Interviewer: What is the target?

Designer: A VapC family toxin from a type II toxin-antitoxin system of Sphingomonadales. The site is mostly helical, with hydrophobic side chains flanked by glutamates.

Interviewer: The target sequence is MKLVDTSVVVKWFVAEAGQAEAELLIGEPLAAPDLLVVEVSNALWKKWRKRELEREHATTAQTMVGSFVELRPSRPFAEQALAIAFELGHPVYDCFYLAMSESLDVPIVTADARLKARCKGTRFERLLEVLR

Our 94-residue minibinder starts as SLEERVERLVKKILMFAYHAVMDYSENGKLDEEELIRKYAKALNFSDSEIEVLKELFKEFKEALKKDLEEFREFIESLKDNIYEEILEFFEEND

Modelled complex:
């Protein structure tokens, strides 16, 4: 099982760099904190604003996320996520993924090089796989 | 396990269906061979999985032409509707 974040999931539904690589994950056992839906919804809305995605297609993509990713409650990880955010000096949203990954001992696949770079030299570095 | 193979294939077919609807909305065509060429490699379909996809595409082609609202309802029901068909395919071809 692997975790996926918004940077990967959005690539399934919108033609952009890395889509082919992200789609190879479809069919694997994937999970995420359920805050993923909030983040994906905002990302899809931004694509619509840029005329890269029609409104109805964005709505369809949003409803399909749970068909590919096991969404687990984010709330149980909130205390750990905030502690990690203080430790890393990093925004708490990504720290929910780190908290869940550490708790379950499963890797996170991300396309966000900033997150990987932030975790260099920390116990979280081994948890992150950059999408290729 | 057989169940894991079936669940994997259901997910790949759902994503393929999403792409097919996107293409249909843009150009009004549902060309099976073109869609397979464009999307099946990226979704890591095997040759046997492509055969399952072709059989299901014949059955669901008209449903994919419906307006987007009906397509969302179709997509949400698709995993239940095709799970048993895919399971039977693998049992008969194993």
């Amino acid at each position: 099982m692997k975790l996926v974040d918004t940077s990967v999931v959005v690539k399934w539904f919108v033609a952009e760099a890395g889509q082919a690589e992200a789609e190879l994950l479809i069919g694997e056992p994937l999970a995420a904190p359920d805050l993923l839906v909030v983040e994906v919804s905002n990302a899809l809305w931004k694509k619509w604003r840029k005329r890269e995605l029609e409104r109805e297609h964005a709505t369809t993509a949003q409803t399909m996320v749970g068909s590919f990713v096991e969404l687990r409650p984010s709330r149980p990880f909130a205390e750990q996520a905030l502690a990690i955010a203080f430790e890393l000096g990093h925004p708490v949203y990504d720290c929910f993924y780190l908290a869940m990954s550490e708790s379950l001992d499963v890797p996170i696949v991300t396309a966000d090089a900033r997150l990987k770079a932030r975790c260099k030299g920390t116990r979280f570095e081994r948890l992150l796989e950059v999408l290729r | 396990s057989l169940e894991e193979r079936v669940e994997r294939l259901v997910k790949k077919i759902l994503m393929f269906a999403y792409h097919a609807v996107m293409d249909y909305s843009e150009n009004g065509k549902l060309d099976e061979e073109e869609l397979i060429r464009k999307y099946a490699k990226a979704l890591n379909f095997s040759d046997s999985e492509i055969e399952v996809l072709k059989e299901l595409f014949k059955e669901f082609k008209e449903a994919l032409k419906k307006d987007l609202e009906e397509f969302r309802e179709f997509i949400e029901s698709l995993k239940d509707n095709i799970y048993e068909e895919i399971l039977e395919f693998f049992e008969e071809n194993d």

Designer: All structures and binding effects here are model predictions, with no assay behind them. Edited residues are the binder's, and the residues they touch are the target's. Each mutant is built on and compared with the best design so far, the incumbent.

Interviewer: Say we make L14Q/L68N. Leu14, in helix 1, touches Phe68; the binder's Leu68, in helix 4, touches Glu56 and His57. Gain, loss or no real change?

Designer: A predicted loss. The pose shifts, Gln14 only grazes Phe68, and Asn68 disengages. Lost hydrophobic packing may be why.

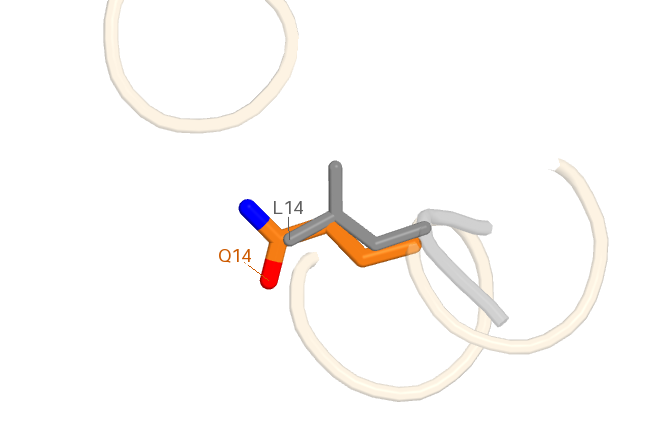
L14Q, with the old binder overlaid on the new pose and no target residue near enough to draw; close-ups show old side chains gray, new ones orange and target residues blue. The close-ups each come from a single predicted structure, whose polar contacts are dashed; a bond that most other predictions lack is treated as absent in the text.

Interviewer: Lys12 touches Ile26, and Ile75 touches Met64. Does K12M/I75M hold on as well?

Designer: About as well, by prediction. Met12 hardly reaches Ile26, but Met75 keeps a presumably adequate hydrophobic contact with Met64.

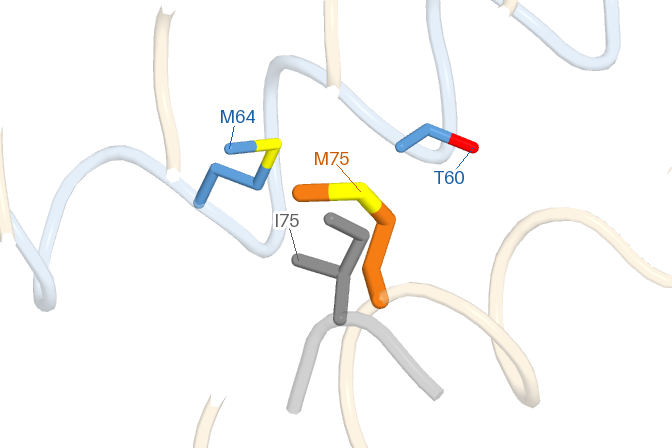
I75M with target Thr60 and Met64.

Interviewer: Tyr18 hydrogen-bonds to Phe13's backbone and lies against Phe13, Thr60, Ala61 and Met64. Is Y18F harmful or helpful?

Designer: Neither, the model suggests. Phenylalanine keeps that packing without the bond, so the ring seems to matter more than the hydroxyl.

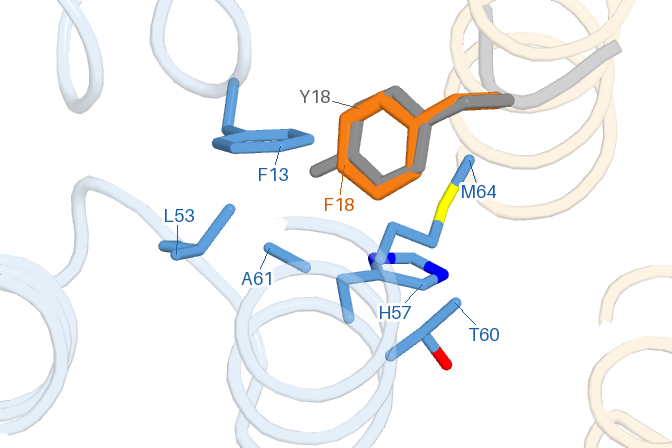
Y18F amid target Phe13, Thr60, Ala61 and Met64.

Interviewer: Leu43, in helix 2, touches Glu23 and Ile26. Arg72 salt-bridges Glu56 and touches Thr59 and Thr60. What does L43F/R72K bring?

Designer: A computed loss. Phe43 keeps only Glu23, and the shorter Lys72 loses the bridge, just brushing Thr59. Either could be responsible.

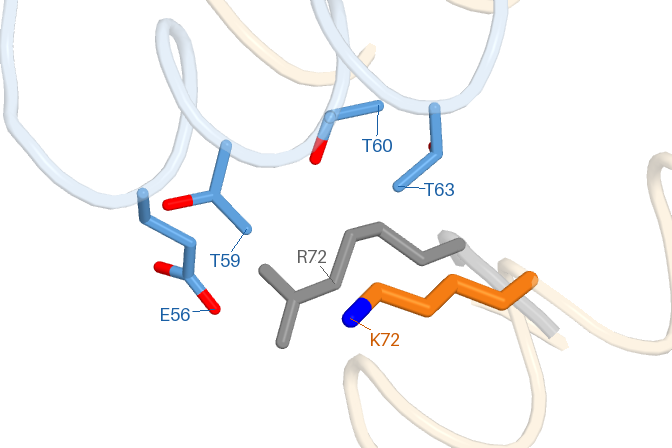
R72K with target Glu56, Thr59 and Thr60.

Interviewer: Does R72K/E76D keep its grip? Glu76 only skims Thr63.

Designer: Yes, about equally in the model. Lys72 moves to Thr63 and Asp76 sits clear. The bridge seems dispensable here, casting suspicion on L43F.

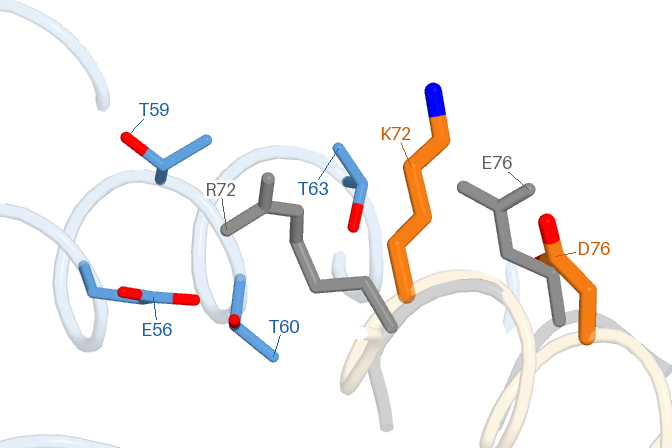
R72K/E76D near target Glu56 and Thr63.

Interviewer: His19 hydrogen-bonds to Glu23, while Val21 has no lasting contact. Does H19K/V21M hurt or help?

Designer: It is predicted to help, and becomes the incumbent. Lys19 salt-bridges Glu23 and hydrogen-bonds to Trp12's backbone, while the longer Met21 reaches His57 and Thr60. Charge pairing, added packing or both could explain it.

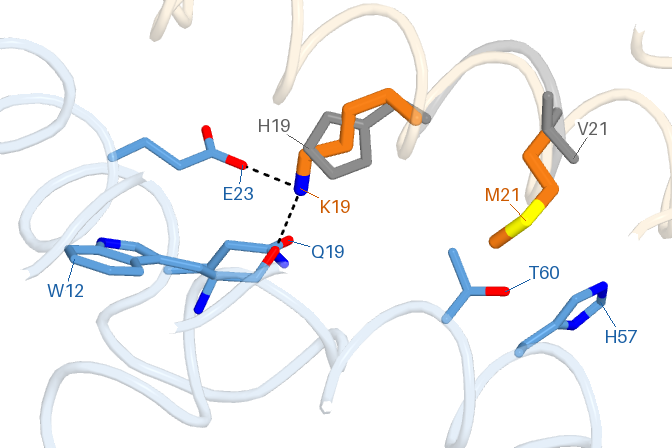
H19K/V21M with target Trp12, Glu23, His57 and Thr60.

Interviewer: The binder's Leu68 now touches just Glu56. Say we introduce L68H: gain or loss?

Designer: A predicted gain, and we carry it forward. His68 stays against Glu56, and the binder's Phe71 meets Thr60. A polar ring may suit that acidic neighbour better.

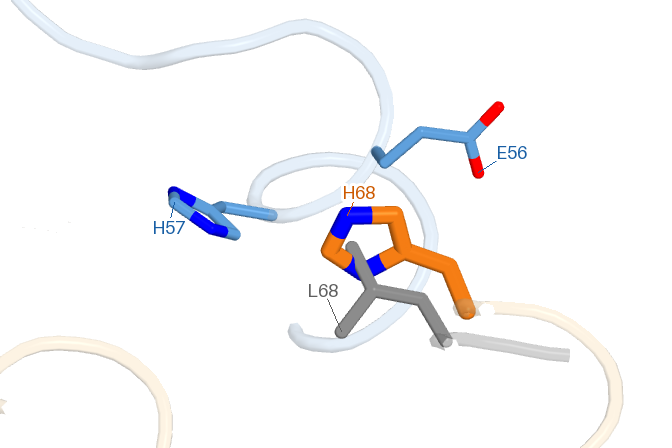
L68H with target Glu56 and His57.

Interviewer: Met22 touches His57, and Leu78 has no regular partner. Does M22V/L78Y hold as well?

Designer: Even better, by prediction, making it the incumbent. Val22 keeps His57, and Tyr78 stays unengaged. The binder's Tyr18 switches its backbone bond from Phe13 to His57, and its Asn44 meets Leu24. The binder may seat better, though neither edit is isolated.

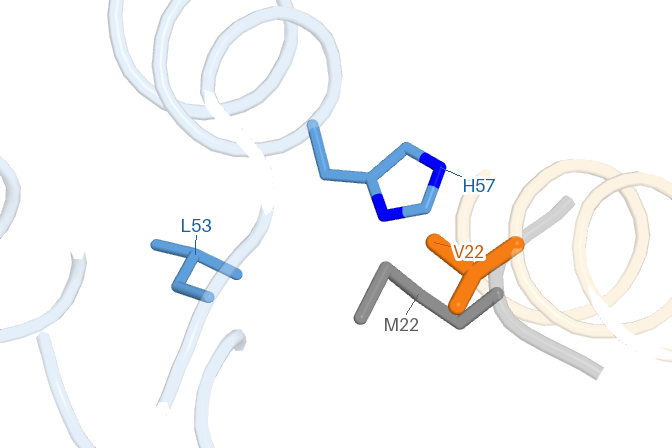
M22V with target Leu53 and His57.

Interviewer: Leu43 rests against Glu23, and Lys79 hydrogen-bonds to Ser67. Is L43H/K79E harmful or helpful?

Designer: Harmful, in the model. His43 hydrogen-bonds to Glu23 and Glu79 still bonds to Ser67, so these contacts don't explain it.

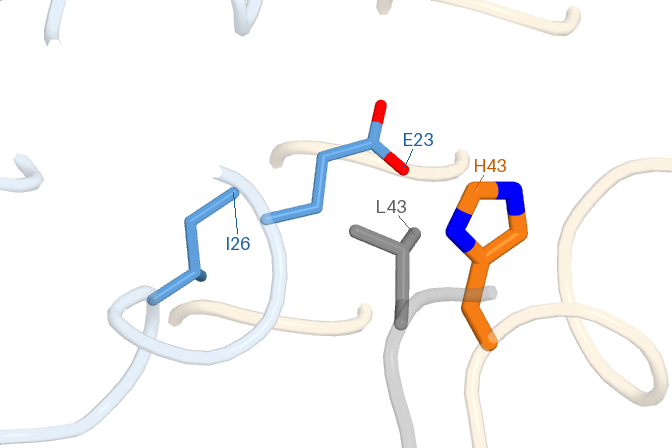
L43H with target Glu23 and Ile26.

Interviewer: Suppose Y18R replaces the ring among Phe13, Thr60, Ala61 and Met64. Gain or loss?

Designer: A large predicted loss. The pose changes, leaving Arg18 against Phe68 and bonded to Ser67's backbone. The largely hydrophobic pocket probably rejects a charge.

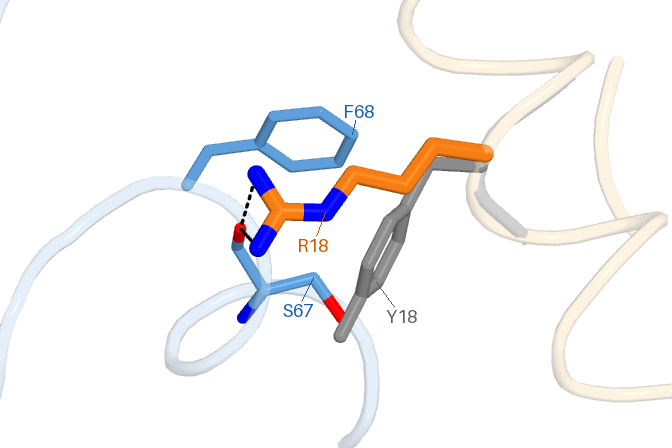
Y18R with target Ser67 and Phe68, the old binder overlaid on the new pose.

Interviewer: Lys11 touches Gly27 and Phe68, and His68 touches Glu56. Does K11H/H68R hold as well?

Designer: No, far less well by prediction. Both positions keep their partners, and His11 adds a bond to Ser67's backbone. Elsewhere, contacts with Ile26, Leu24 and His57 slip, perhaps reflecting poorer seating.

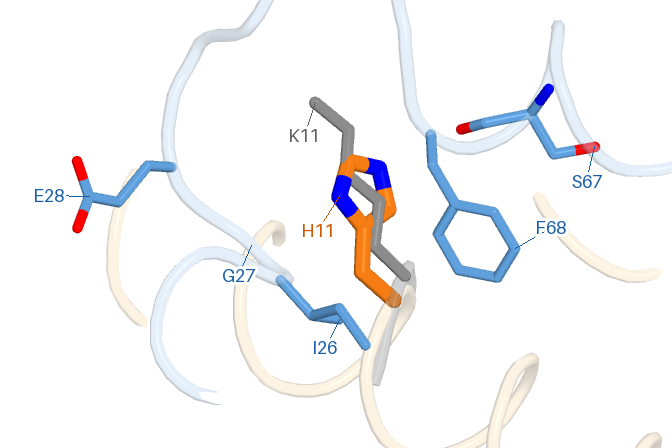
K11H with target Gly27, Ser67 and Phe68.

Interviewer: Ile75 sits against Met64. Does I75K hurt or help?

Designer: It hurts badly in the model. Lys75 still reaches Met64, but a charge likely suits that greasy contact poorly, whereas methionine is tolerated.

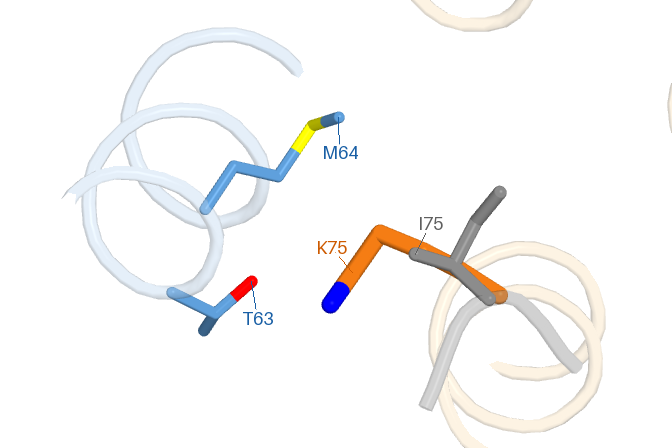
I75K with target Thr63 and Met64.

Interviewer: Leu14 touches Phe68, and Asn44, in a loop, touches Leu24. What comes of L14Q/N44D?

Designer: A predicted loss. Gln14 stays against Phe68, while Asp44 nearly loses Leu24. Both L14Q mutants suffer, hinting that Phe68 prefers a hydrophobic partner, but each carries another edit.

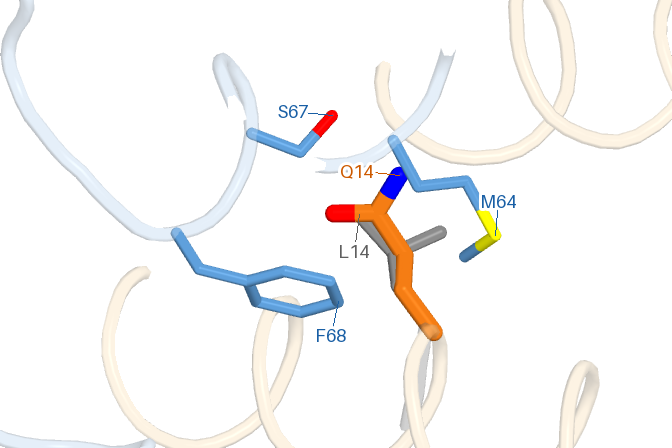
L14Q with target Met64, Ser67 and Phe68.

Interviewer: Lys11 lies along Gly27 and Phe68. Does K11E grip as well?

Designer: Less well, the model says, although Glu11 keeps both and bonds to Gly27's backbone. Repulsion from the target's nearby Glu28 is plausible.

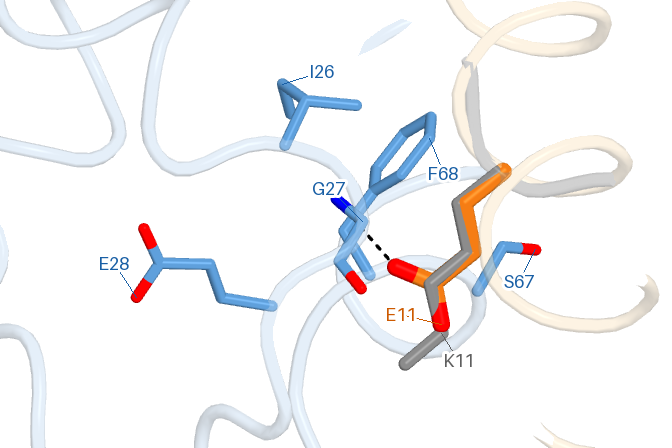
K11E with target Gly27, Glu28 and Phe68.

Interviewer: And K11L/Y18A, changing that lysine and the pocket's ring: harmful or helpful?

Designer: Very harmful, by prediction. Leu11 keeps its partners, but Ala18 retains only Met64. The emptied pocket is the likelier cause.

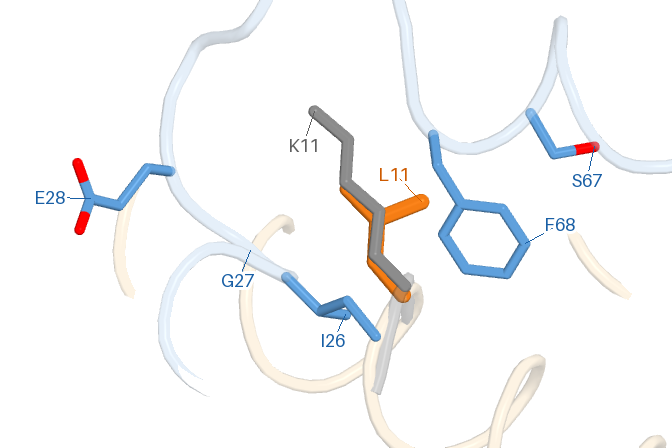
K11L with target Gly27 and Phe68.

Interviewer: Arg8 touches Gly27, and Val22 touches His57. Say we make R8L/V22N: gain or loss?

Designer: A large computed loss. Leu8 adds contact with Glu28, and Asn22 hydrogen-bonds to His57, so these contacts offer no explanation. Removing positive charge near Glu28 might contribute.

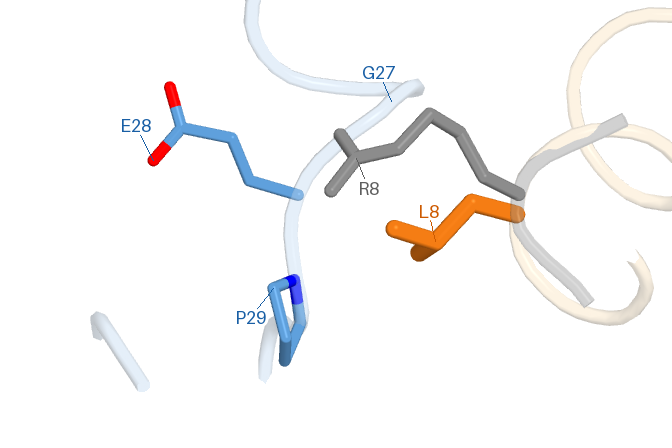
R8L with target Gly27, Glu28 and Pro29.

Interviewer: Arg72 bridges Glu56, bonds to Thr60 and touches Thr59 and Thr63. Ile75 covers Met64. Does R72K/I75T hold as well?

Designer: No, it is predicted to be far weaker. Lys72 only touches Thr60 and Thr63, and the smaller Thr75 leaves Met64. Since R72K is tolerated in an earlier mutant, I suspect I75T more.

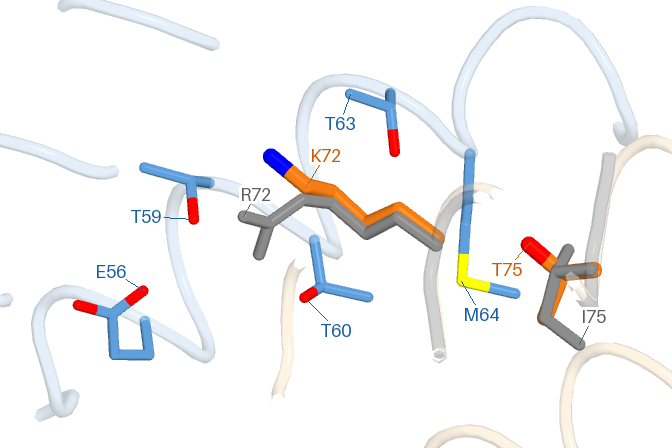
R72K/I75T with target Glu56, Thr60, Thr63 and Met64.

Interviewer: Arg8 and Lys11 both touch Gly27, and Lys11 also meets Phe68. Does R8T/K11N hurt or help?

Designer: It hurts, by prediction. Thr8 bonds to Gly27's backbone, and Asn11 keeps only Phe68. Losing positive charges beside an acidic loop may be why.

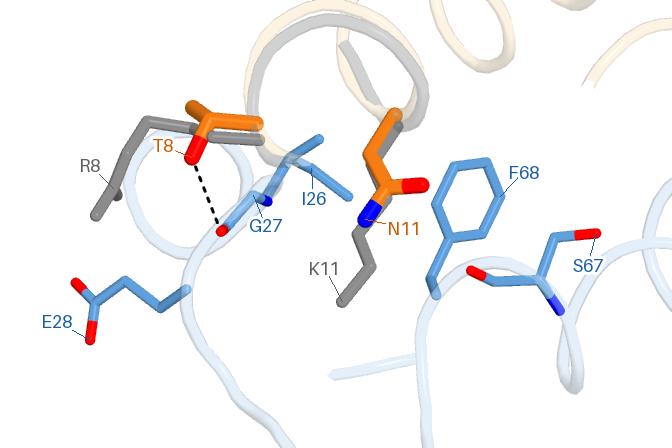
R8T/K11N with target Gly27, Glu28 and Phe68.

Interviewer: Which design comes out best?

Designer: The one carrying H19K/V21M/M22V/L68H/L78Y, predicted to be far better than the start, with a confidently modelled interface.

Its sequence is SLEERVERLVKKILMFAYKAMVDYSENGKLDEEELIRKYAKALNFSDSEIEVLKELFKEFKEALKKDHEEFREFIESYKDNIYEEILEFFEEND

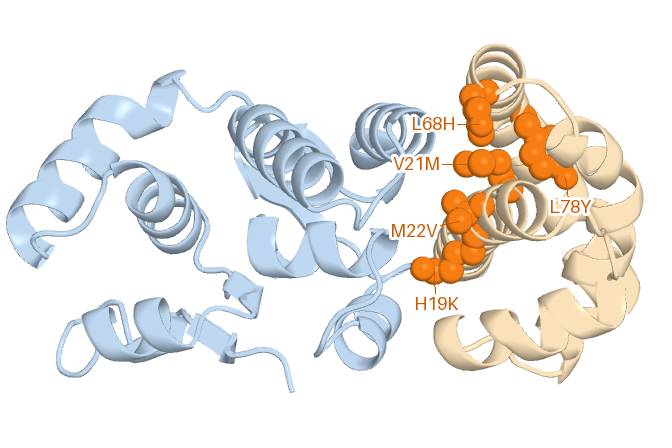
The final complex, with the target pale blue, the binder pale orange and changed side chains as orange spheres.

Interviewer: So what does this target want?

Designer: The predictions favor an aromatic ring at binder position 18, between the target's Phe13 and Met64, and a sizeable hydrophobic residue at 75 against Met64. Leu14 seems suited to Phe68, while the unedited Met15 spans Trp12, Phe13, Ile26 and Phe68.

Around that core, they favor histidine at binder position 68 beside Glu56 and lysine at 11 near the acidic loop. Paired edits also support Arg8 by that loop, Lys19 facing Glu23, and Met21 and Val22 against His57.

Avoid positive charge at 18 or 75, negative charge at 11, and probably small side chains at 18 or 75. An added hydrogen bond alone is no reason to expect tighter binding.